Antibody Fv variants against a Chloroflexota bacterium nucleotidyltransferase

Target nucleotidyltransferase: MTELLSPARPIRVQLDPDGVPTQLESAAGWQPVTRVLNRWRIDCDWWRRPVSREYWRLLIDDELAIECYCNRANAEWFVERVYD

Starting Fv, with heavy and light chains each numbered sequentially: VH: QVQLQQSGPRLVRPSQTLSLTCAISGDSISTSISLWSWIRQSPSRGLEWLGRTFYSKKWTNEYAVSVKSRITVNPDTSRNQFTLQLNSVTPEDTALYYCARGNGQLPYGALDYWGQGTLVTVSS VL: QSALTQPASVSGSPGQSITISCTGTSSDIGYFDYVTWYQQHPDKAPKVLLYYVSYRASGVSSRFSGSKSGNTASLTISGLQAEDQADYHCSSLASGNTWVFGGGTKLTVL

A model of the two together, with the target as the first chain:
């Protein structure tokens, strides 16, 4: 089952020194990112507000694939899609 | 439609073990995003989360510090149910006991379905 | 004795706004953003109002809103109505991967 979150939901993330997600917040506590499946950046100019996001597709605890992004302007993280 | 149906005795003597069962319909106990939980409620303490069991690669349990030495929550996959065992009860364990499903789907994190409640009295 | 502190009671008149606080520590409210608010009417099980601090559960009126600052979460009910008279409970995921509840707040609509 795939769920697109509209709007995308804030989530807390732990990073390694290279800025790669290692843990995501869940109702069961911190869950490990066990594989980075994909990574891409979207940069676009909304007329008065540029949008810059770094997107990640992650495998959580070898079971749950998600897509999340980091808003590069403020380093806030959001989950946008859940694959399960 | 997820439904949780509780059963078990309503009177337990001090020092004995309180045992309750929660039968699940409309969901599988093995669903990896479901956190099968027990909560109790009393006038003096309000709601108190006791613990949970859930499956993620293996069965995992987490228990509230206040009861950790006395509590066991066990899944029963063949009957699609889970149980609460609370050992060495005292009158302070008198409460309305609920089972509930914790929804672990991101971004939730809430007890979204509750059993009907079982008032358990611990008394001689 | 509850891990999270809520006022025991709050009252308001129809149409007013009220706020219920839920104060914890850096090991719960301040650690994770998994904060949930429940509404409970007499003789009923609690029902989810808000989850993850501020998101409304399905079917919950936009009169209910939530926020968090530091170790304190807040539930605000605007446009108070008679059916809002109930007990309100906050809960938080704590750093030991356990959930803790507040002591509950009785809301009286005058």
């Amino acid at each position: 089952m795939t769920e697109l979150l509209s709007p995308a939901r804030p989530i807390r993330v732990q990073l390694d020194p290279d800025g790669v997600p290692t843990q995501l917040e869940s109702a069961a506590g911190w869950q490990p990112v066990t594989r980075v499946l994909n990574r891409w950046r979207i940069d676009c100019d909304w007329w008065r507000r540029p949008v810059s996001r770094e997107y990640w597709r992650l495998l959580i605890d070898d079971e749950l694939a998600i897509e999340c992004y980091c808003n590069r302007a403020n380093a806030e993280w959001f989950v946008e899609r859940v694959y399960d | 439609q997820v439904q949780l149906q509780q059963s078990g005795p309503r009177l337990v003597r001090p020092s004995q073990t309180l045992s309750l069962t929660c039968a699940i319909s409309g969901d599988s106990i093995s669903t990896s995003i479901s956190l099968w939980s027990w909560i109790r409620q009393s006038p003096s303490r309000g709601l108190e989360w006791l613990g949970r069991t859930f499956y993620s690669k293996k069965w995992t349990n987490e228990y509230a510090v206040s009861v950790k030495s006395r509590i066991t929550v066990n899944p029963d996959t063949s009957r699609n149910q889970f149980t609460l065992q609370l050992n060495s009860v005292t009158p302070e364990d008198t409460a309305l006991y609920y089972c509930a499903r914790g929804n672990g789907q991101l971004p939730y994190g809430a007890l979204d379905y509750w059993g009907q409640g079982t008032l358990v009295t611990v008394s001689s | 004795q509850s891990a999270l502190t809520q006022p025991a009671s709050v009252s308001g008149s129809p149409g007013q706004s009220i706020t219920i606080s839920c104060t914890g520590t850096s090991s719960d409210i301040g650690y994770f953003d998994y904060v949930t608010w429940y509404q409970q009417h007499p003789d009923k099980a609690p029902k989810v109002l808000l989850y993850y601090v501020s998101y409304r559960a399905s079917g919950v009126s936009s009169r209910f809103s939530g926020s968090k600052s530091g170790n304190t979460a807040s539930l605000t009910i605007s446009g108070l109505q008679a059916e809002d008279q109930a007990d309100y409970h906050c809960s938080s995921l704590a750093s030991g991967n356990t959930w803790v509840f507040g002591g509950g707040t009785k809301l009286t609509v005058l």

All structures and binding changes here are computational predictions, not measurements.

1. Heavy G104->K replaces a CDR-H3 glycine that only grazes target A27. Computed binding goes up, and this mutant becomes the parent, the design on which further changes are made. The lysine packs against target A28 and forms salt bridges with target D61 and E63, while heavy K57 gives up its bonds to those two acids. A long, positive side chain probably suits this acidic patch.

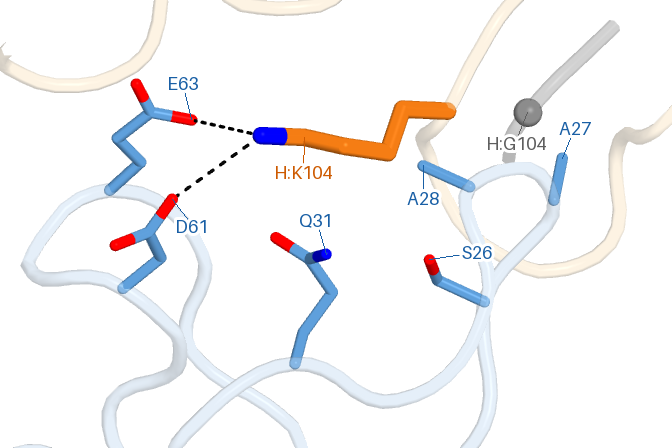
Heavy G104->K near target A28, D61 and E63, with the old side chain gray, the new one orange and target residues blue. Each close-up shows one of several predicted models, with close polar atoms joined by dashes; only those that persist from model to model count as bonds in the text.

2. Heavy K57->S removes a CDR-H2 lysine that lies against target D62 and pairs with its charge. The mutant scores below the parent, so the lysine stays. Serine makes no lasting target contact, and the missing salt bridge is the likely cost.

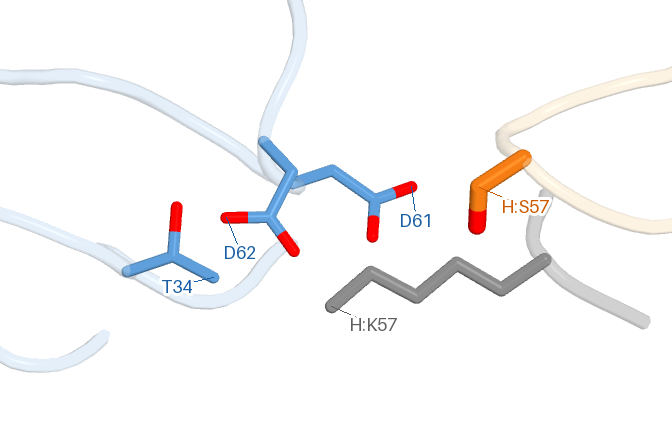
Heavy K57->S beside target D61 and D62.

3. Heavy L106->G removes a CDR-H3 side chain resting on target I11 and I66. Predicted affinity is lower, and the change is dropped. The glycine backbone hydrogen-bonds to target R9, but this apparently cannot replace the leucine's nonpolar packing. Glycine may also loosen the loop.

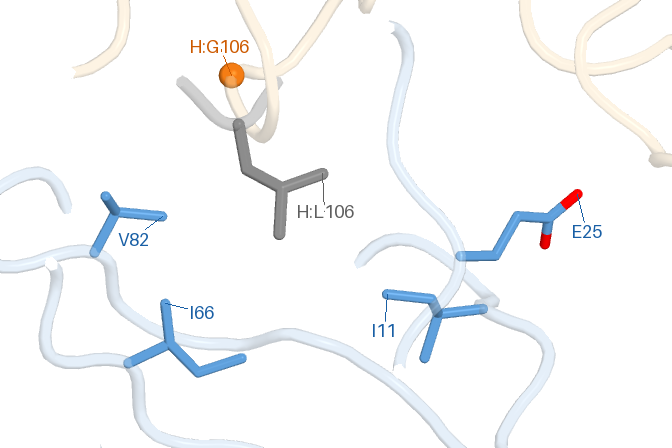
Heavy L106->G with target I11, E25, I66 and V82.

4. Heavy K57->S + heavy K104->G + light F32->Y alters the lysines paired with target D61, D62 and E63, along with a CDR-L1 ring lying on target E25, G29 and W30. The combination is predicted to be deleterious and is set aside. The tyrosine keeps the ring's packing and adds a hydrogen bond to the target W30 backbone, and the serine makes a backbone hydrogen bond with target E63. The lost salt bridges probably outweigh these gains, consistent with mutants 1 and 2, but the tyrosine's own effect is unknown.

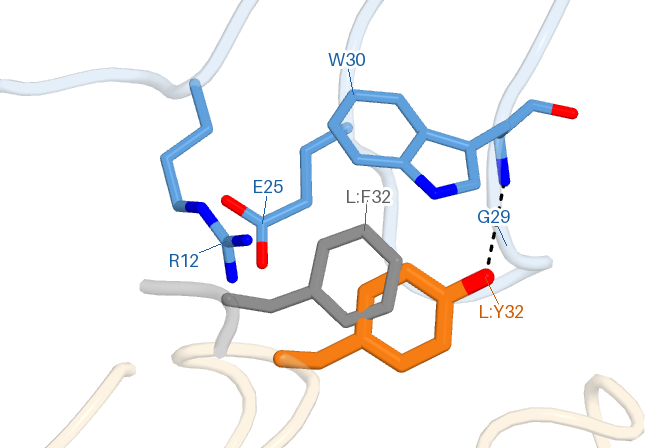
Light F32->Y with target E25, G29 and W30.

5. Heavy Q105->I exchanges a polar CDR-H3 residue that touches target L64. This mutant scores above the parent and replaces it. The pose shifts, leaving the isoleucine in light contact with target L24, E25, S26, L64, V79 and V82. Heavy I33 now reaches target L64, and heavy K104 loses its salt bridge to target D61. A hydrophobic side chain plausibly fits these largely nonpolar strands better, though the shift makes the cause hard to isolate.

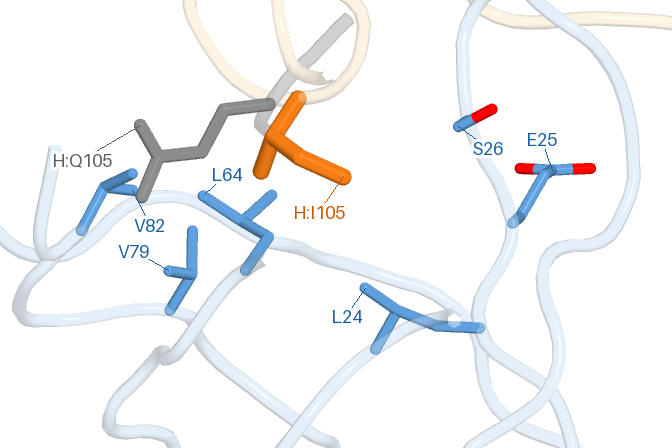
Heavy Q105->I near target L24, L64, V79 and V82, with the old binder overlaid on the new pose.

6. Heavy I33->S puts a small polar residue where CDR-H1 meets target L64. The change is predicted to be neutral, and the parent stands. Serine still touches target L64 and adds a hydrogen bond to target D84, which may offset the loss of nonpolar surface.

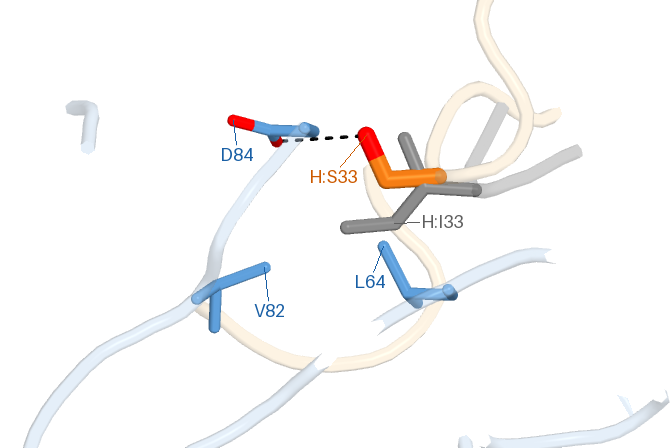
Heavy I33->S with target L64, V82 and D84.

7. Heavy L111->F enlarges a CDR-H3 residue that has no stable contact with the target. Computed binding goes down, so the parent is retained. Phenylalanine makes no such contact either, and the contacts do not explain the result.

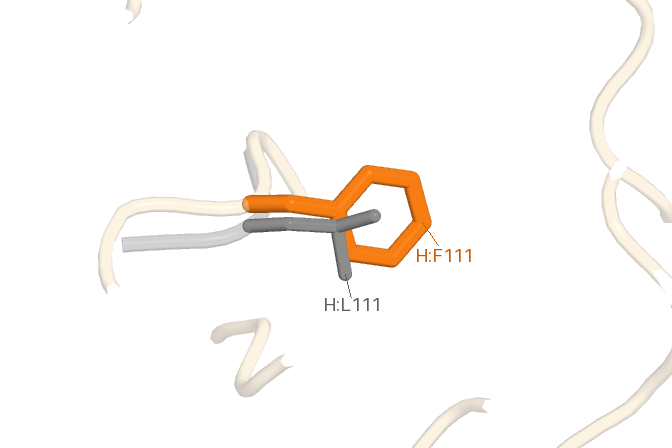
Heavy L111->F, with no target residue near enough to draw.

8. Light Y55->T replaces a CDR-L2 ring lying against target R9 and P10. Predicted affinity is much lower, and tyrosine is kept. The mutant cannot be placed reliably on the target, so its contacts are unknown. Threonine may be too small to cover this target loop.

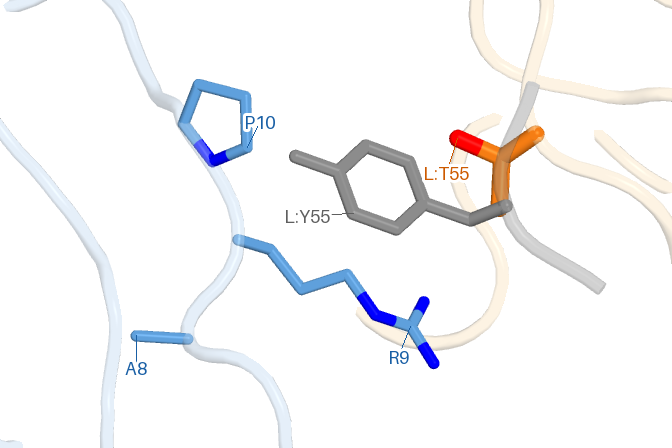
Light Y55->T beside target A8, R9 and P10.

9. Heavy R52->V + light Y51->D + light L93->Y involves both chains. The CDR-H2 arginine hydrogen-bonds to the backbone of target A27, the framework tyrosine hydrogen-bonds to target R9, and the CDR-L3 leucine rests on target A27. The mutant scores far below the parent and is discarded. No dependable pose emerges. Crowding near target A27 or lost hydrogen bonds could be responsible, but no single change can be blamed.

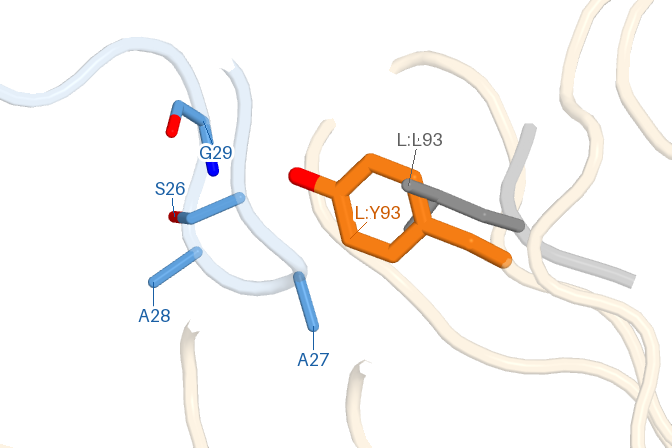
Light L93->Y beside target S26, A27, A28 and G29.

10. Heavy L106->S shortens the leucine, which in the current pose contacts target L5, R9 and V79. The change is predicted to be deleterious and is not kept. Of those partners, serine retains only target L5. Together with the glycine mutant, this suggests that the position needs nonpolar bulk.

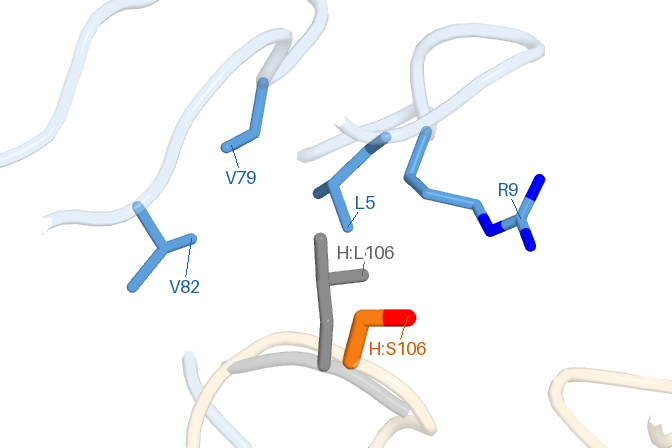
Heavy L106->S with target L5, R9, V79 and V82.

11. Heavy T31->R + heavy L111->F + light F32->N changes two heavy residues without persistent target contacts and a light-chain ring that touches target E25. Predicted affinity is higher, and all three changes enter the parent. The CDR-H1 arginine forms a salt bridge with target D84, the phenylalanine stays off the target, and the asparagine just brushes target E25. Heavy I105 also settles against target L64, V79 and V82. The salt bridge and closer packing are plausible causes, but the changes cannot be credited individually, and heavy L111->F was unfavorable alone.

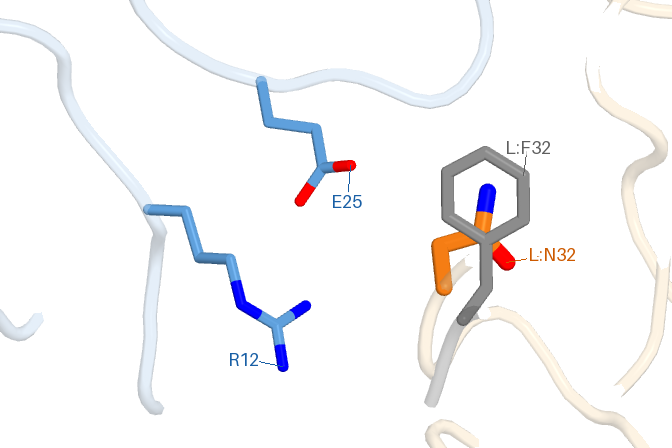
Light F32->N near target R12 and E25.

12. Heavy I105->V trims one carbon from the side chain packed against target L64, V79 and V82. Computed binding goes down sharply, and isoleucine stays. Valine holds only target V79, so it is probably too short to span this hydrophobic patch. Even a conservative change can matter greatly at a close-fitting site.

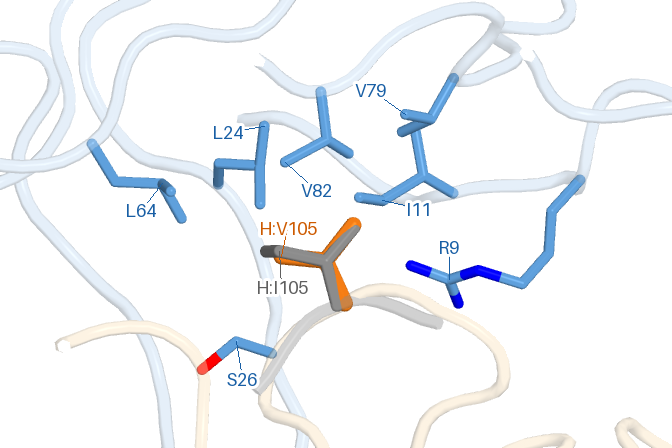
Heavy I105->V with target L24, L64, V79 and V82.

13. Heavy L35->N makes a polar residue of the CDR-H1 leucine that sits against target A27. The change is predicted to be strongly deleterious and is dropped. The modelled pose is too uncertain to read contacts from. An amide may be poorly suited to facing an alanine methyl group, which offers it no hydrogen bond.

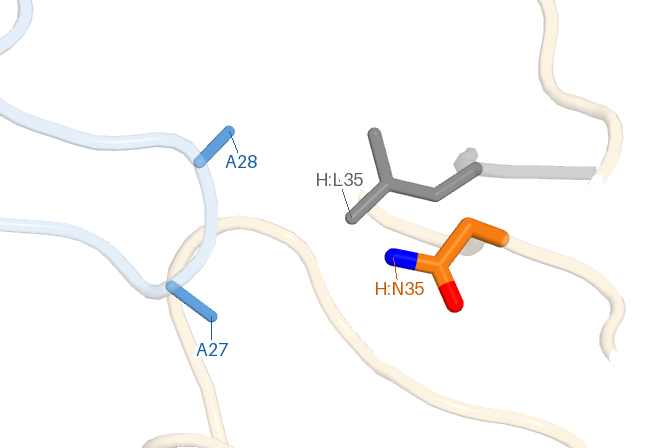
Heavy L35->N beside target A27 and A28.

14. Heavy I33->V shortens a side chain that now touches target L64 and V82. The mutant scores about level with the parent, which is retained. Valine packs against target L64 and D84. As with serine, keeping contact with target L64 may be enough here.

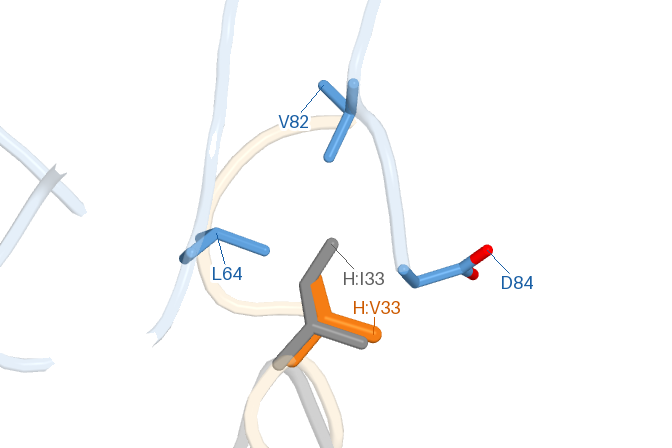
Heavy I33->V with target L64, V82 and D84.

15. Light Y51->F removes the hydroxyl from a tyrosine that hydrogen-bonds to target R9. Computed binding is essentially unchanged, and the parent stands. Phenylalanine only skims target R9, which suggests that the hydrogen bond contributes little.

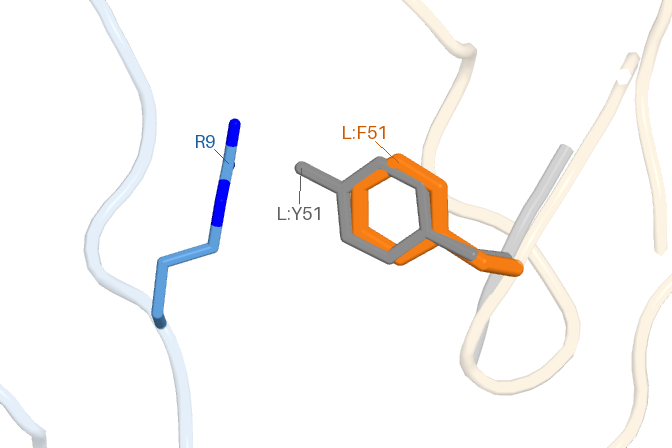
Light Y51->F beside target R9.

16. Light Y55->D substitutes an acid for the ring covering target R9 and P10. Predicted affinity is far lower, so the change is not kept. Aspartate forms a salt bridge with target R9, but the ring's packing disappears. Heavy I105 also loses target L64 and V79, and heavy L106 loses target R9. Read with the threonine mutant, this suggests that broad packing matters more here than complementary charge.

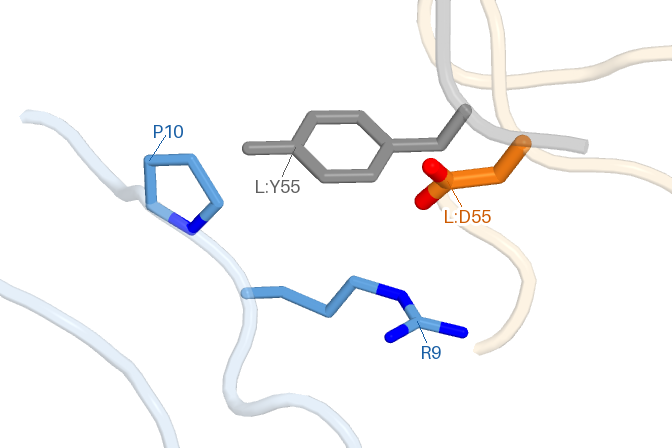
Light Y55->D beside target R9 and P10.

The best design is mutant 11, which scores far above the start and has a confidently predicted interface. It carries heavy T31->R + heavy G104->K + heavy Q105->I + heavy L111->F + light F32->N.

Final sequence: VH: QVQLQQSGPRLVRPSQTLSLTCAISGDSISRSISLWSWIRQSPSRGLEWLGRTFYSKKWTNEYAVSVKSRITVNPDTSRNQFTLQLNSVTPEDTALYYCARGNKILPYGAFDYWGQGTLVTVSS VL: QSALTQPASVSGSPGQSITISCTGTSSDIGYNDYVTWYQQHPDKAPKVLLYYVSYRASGVSSRFSGSKSGNTASLTISGLQAEDQADYHCSSLASGNTWVFGGGTKLTVL

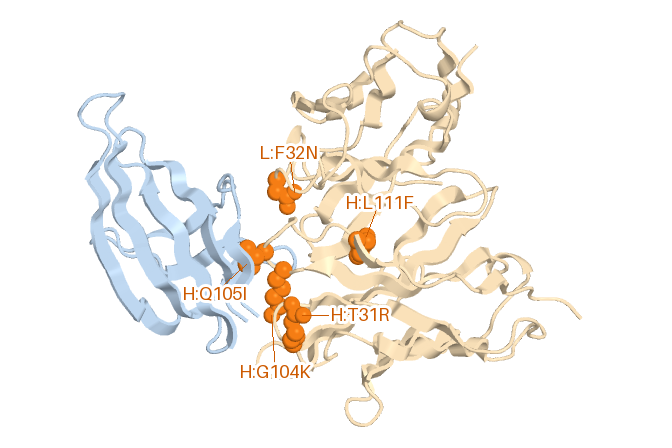
The whole final complex, with the target pale blue, the binder pale orange and side chains that differ from the start as orange spheres.

The predictions favor a binder that covers the target's nonpolar surfaces with side chains of sufficient size. That means isoleucine at heavy 105 against target L64, V79 and V82, leucine at heavy 106 against target R9 and V79, leucine at heavy 35 against target A27, and tyrosine at light 55 over target R9 and P10.

They also favor positive residues near the target's acidic ones. Heavy K57 pairs with target D61 and D62, and heavy R31 with target D84, although the arginine is never tested alone. Lysine is preferred to glycine at heavy 104, but its final contacts are a backbone hydrogen bond with target A27 and packing on target A28, so charge may not be its whole contribution.

Heavy 33 tolerates serine or valine, and light 51 tolerates phenylalanine. The predictions argue against shrinking heavy 105 or 106, making heavy 35 polar, removing the heavy 57 lysine, or giving up the light 55 ring, even in exchange for a salt bridge.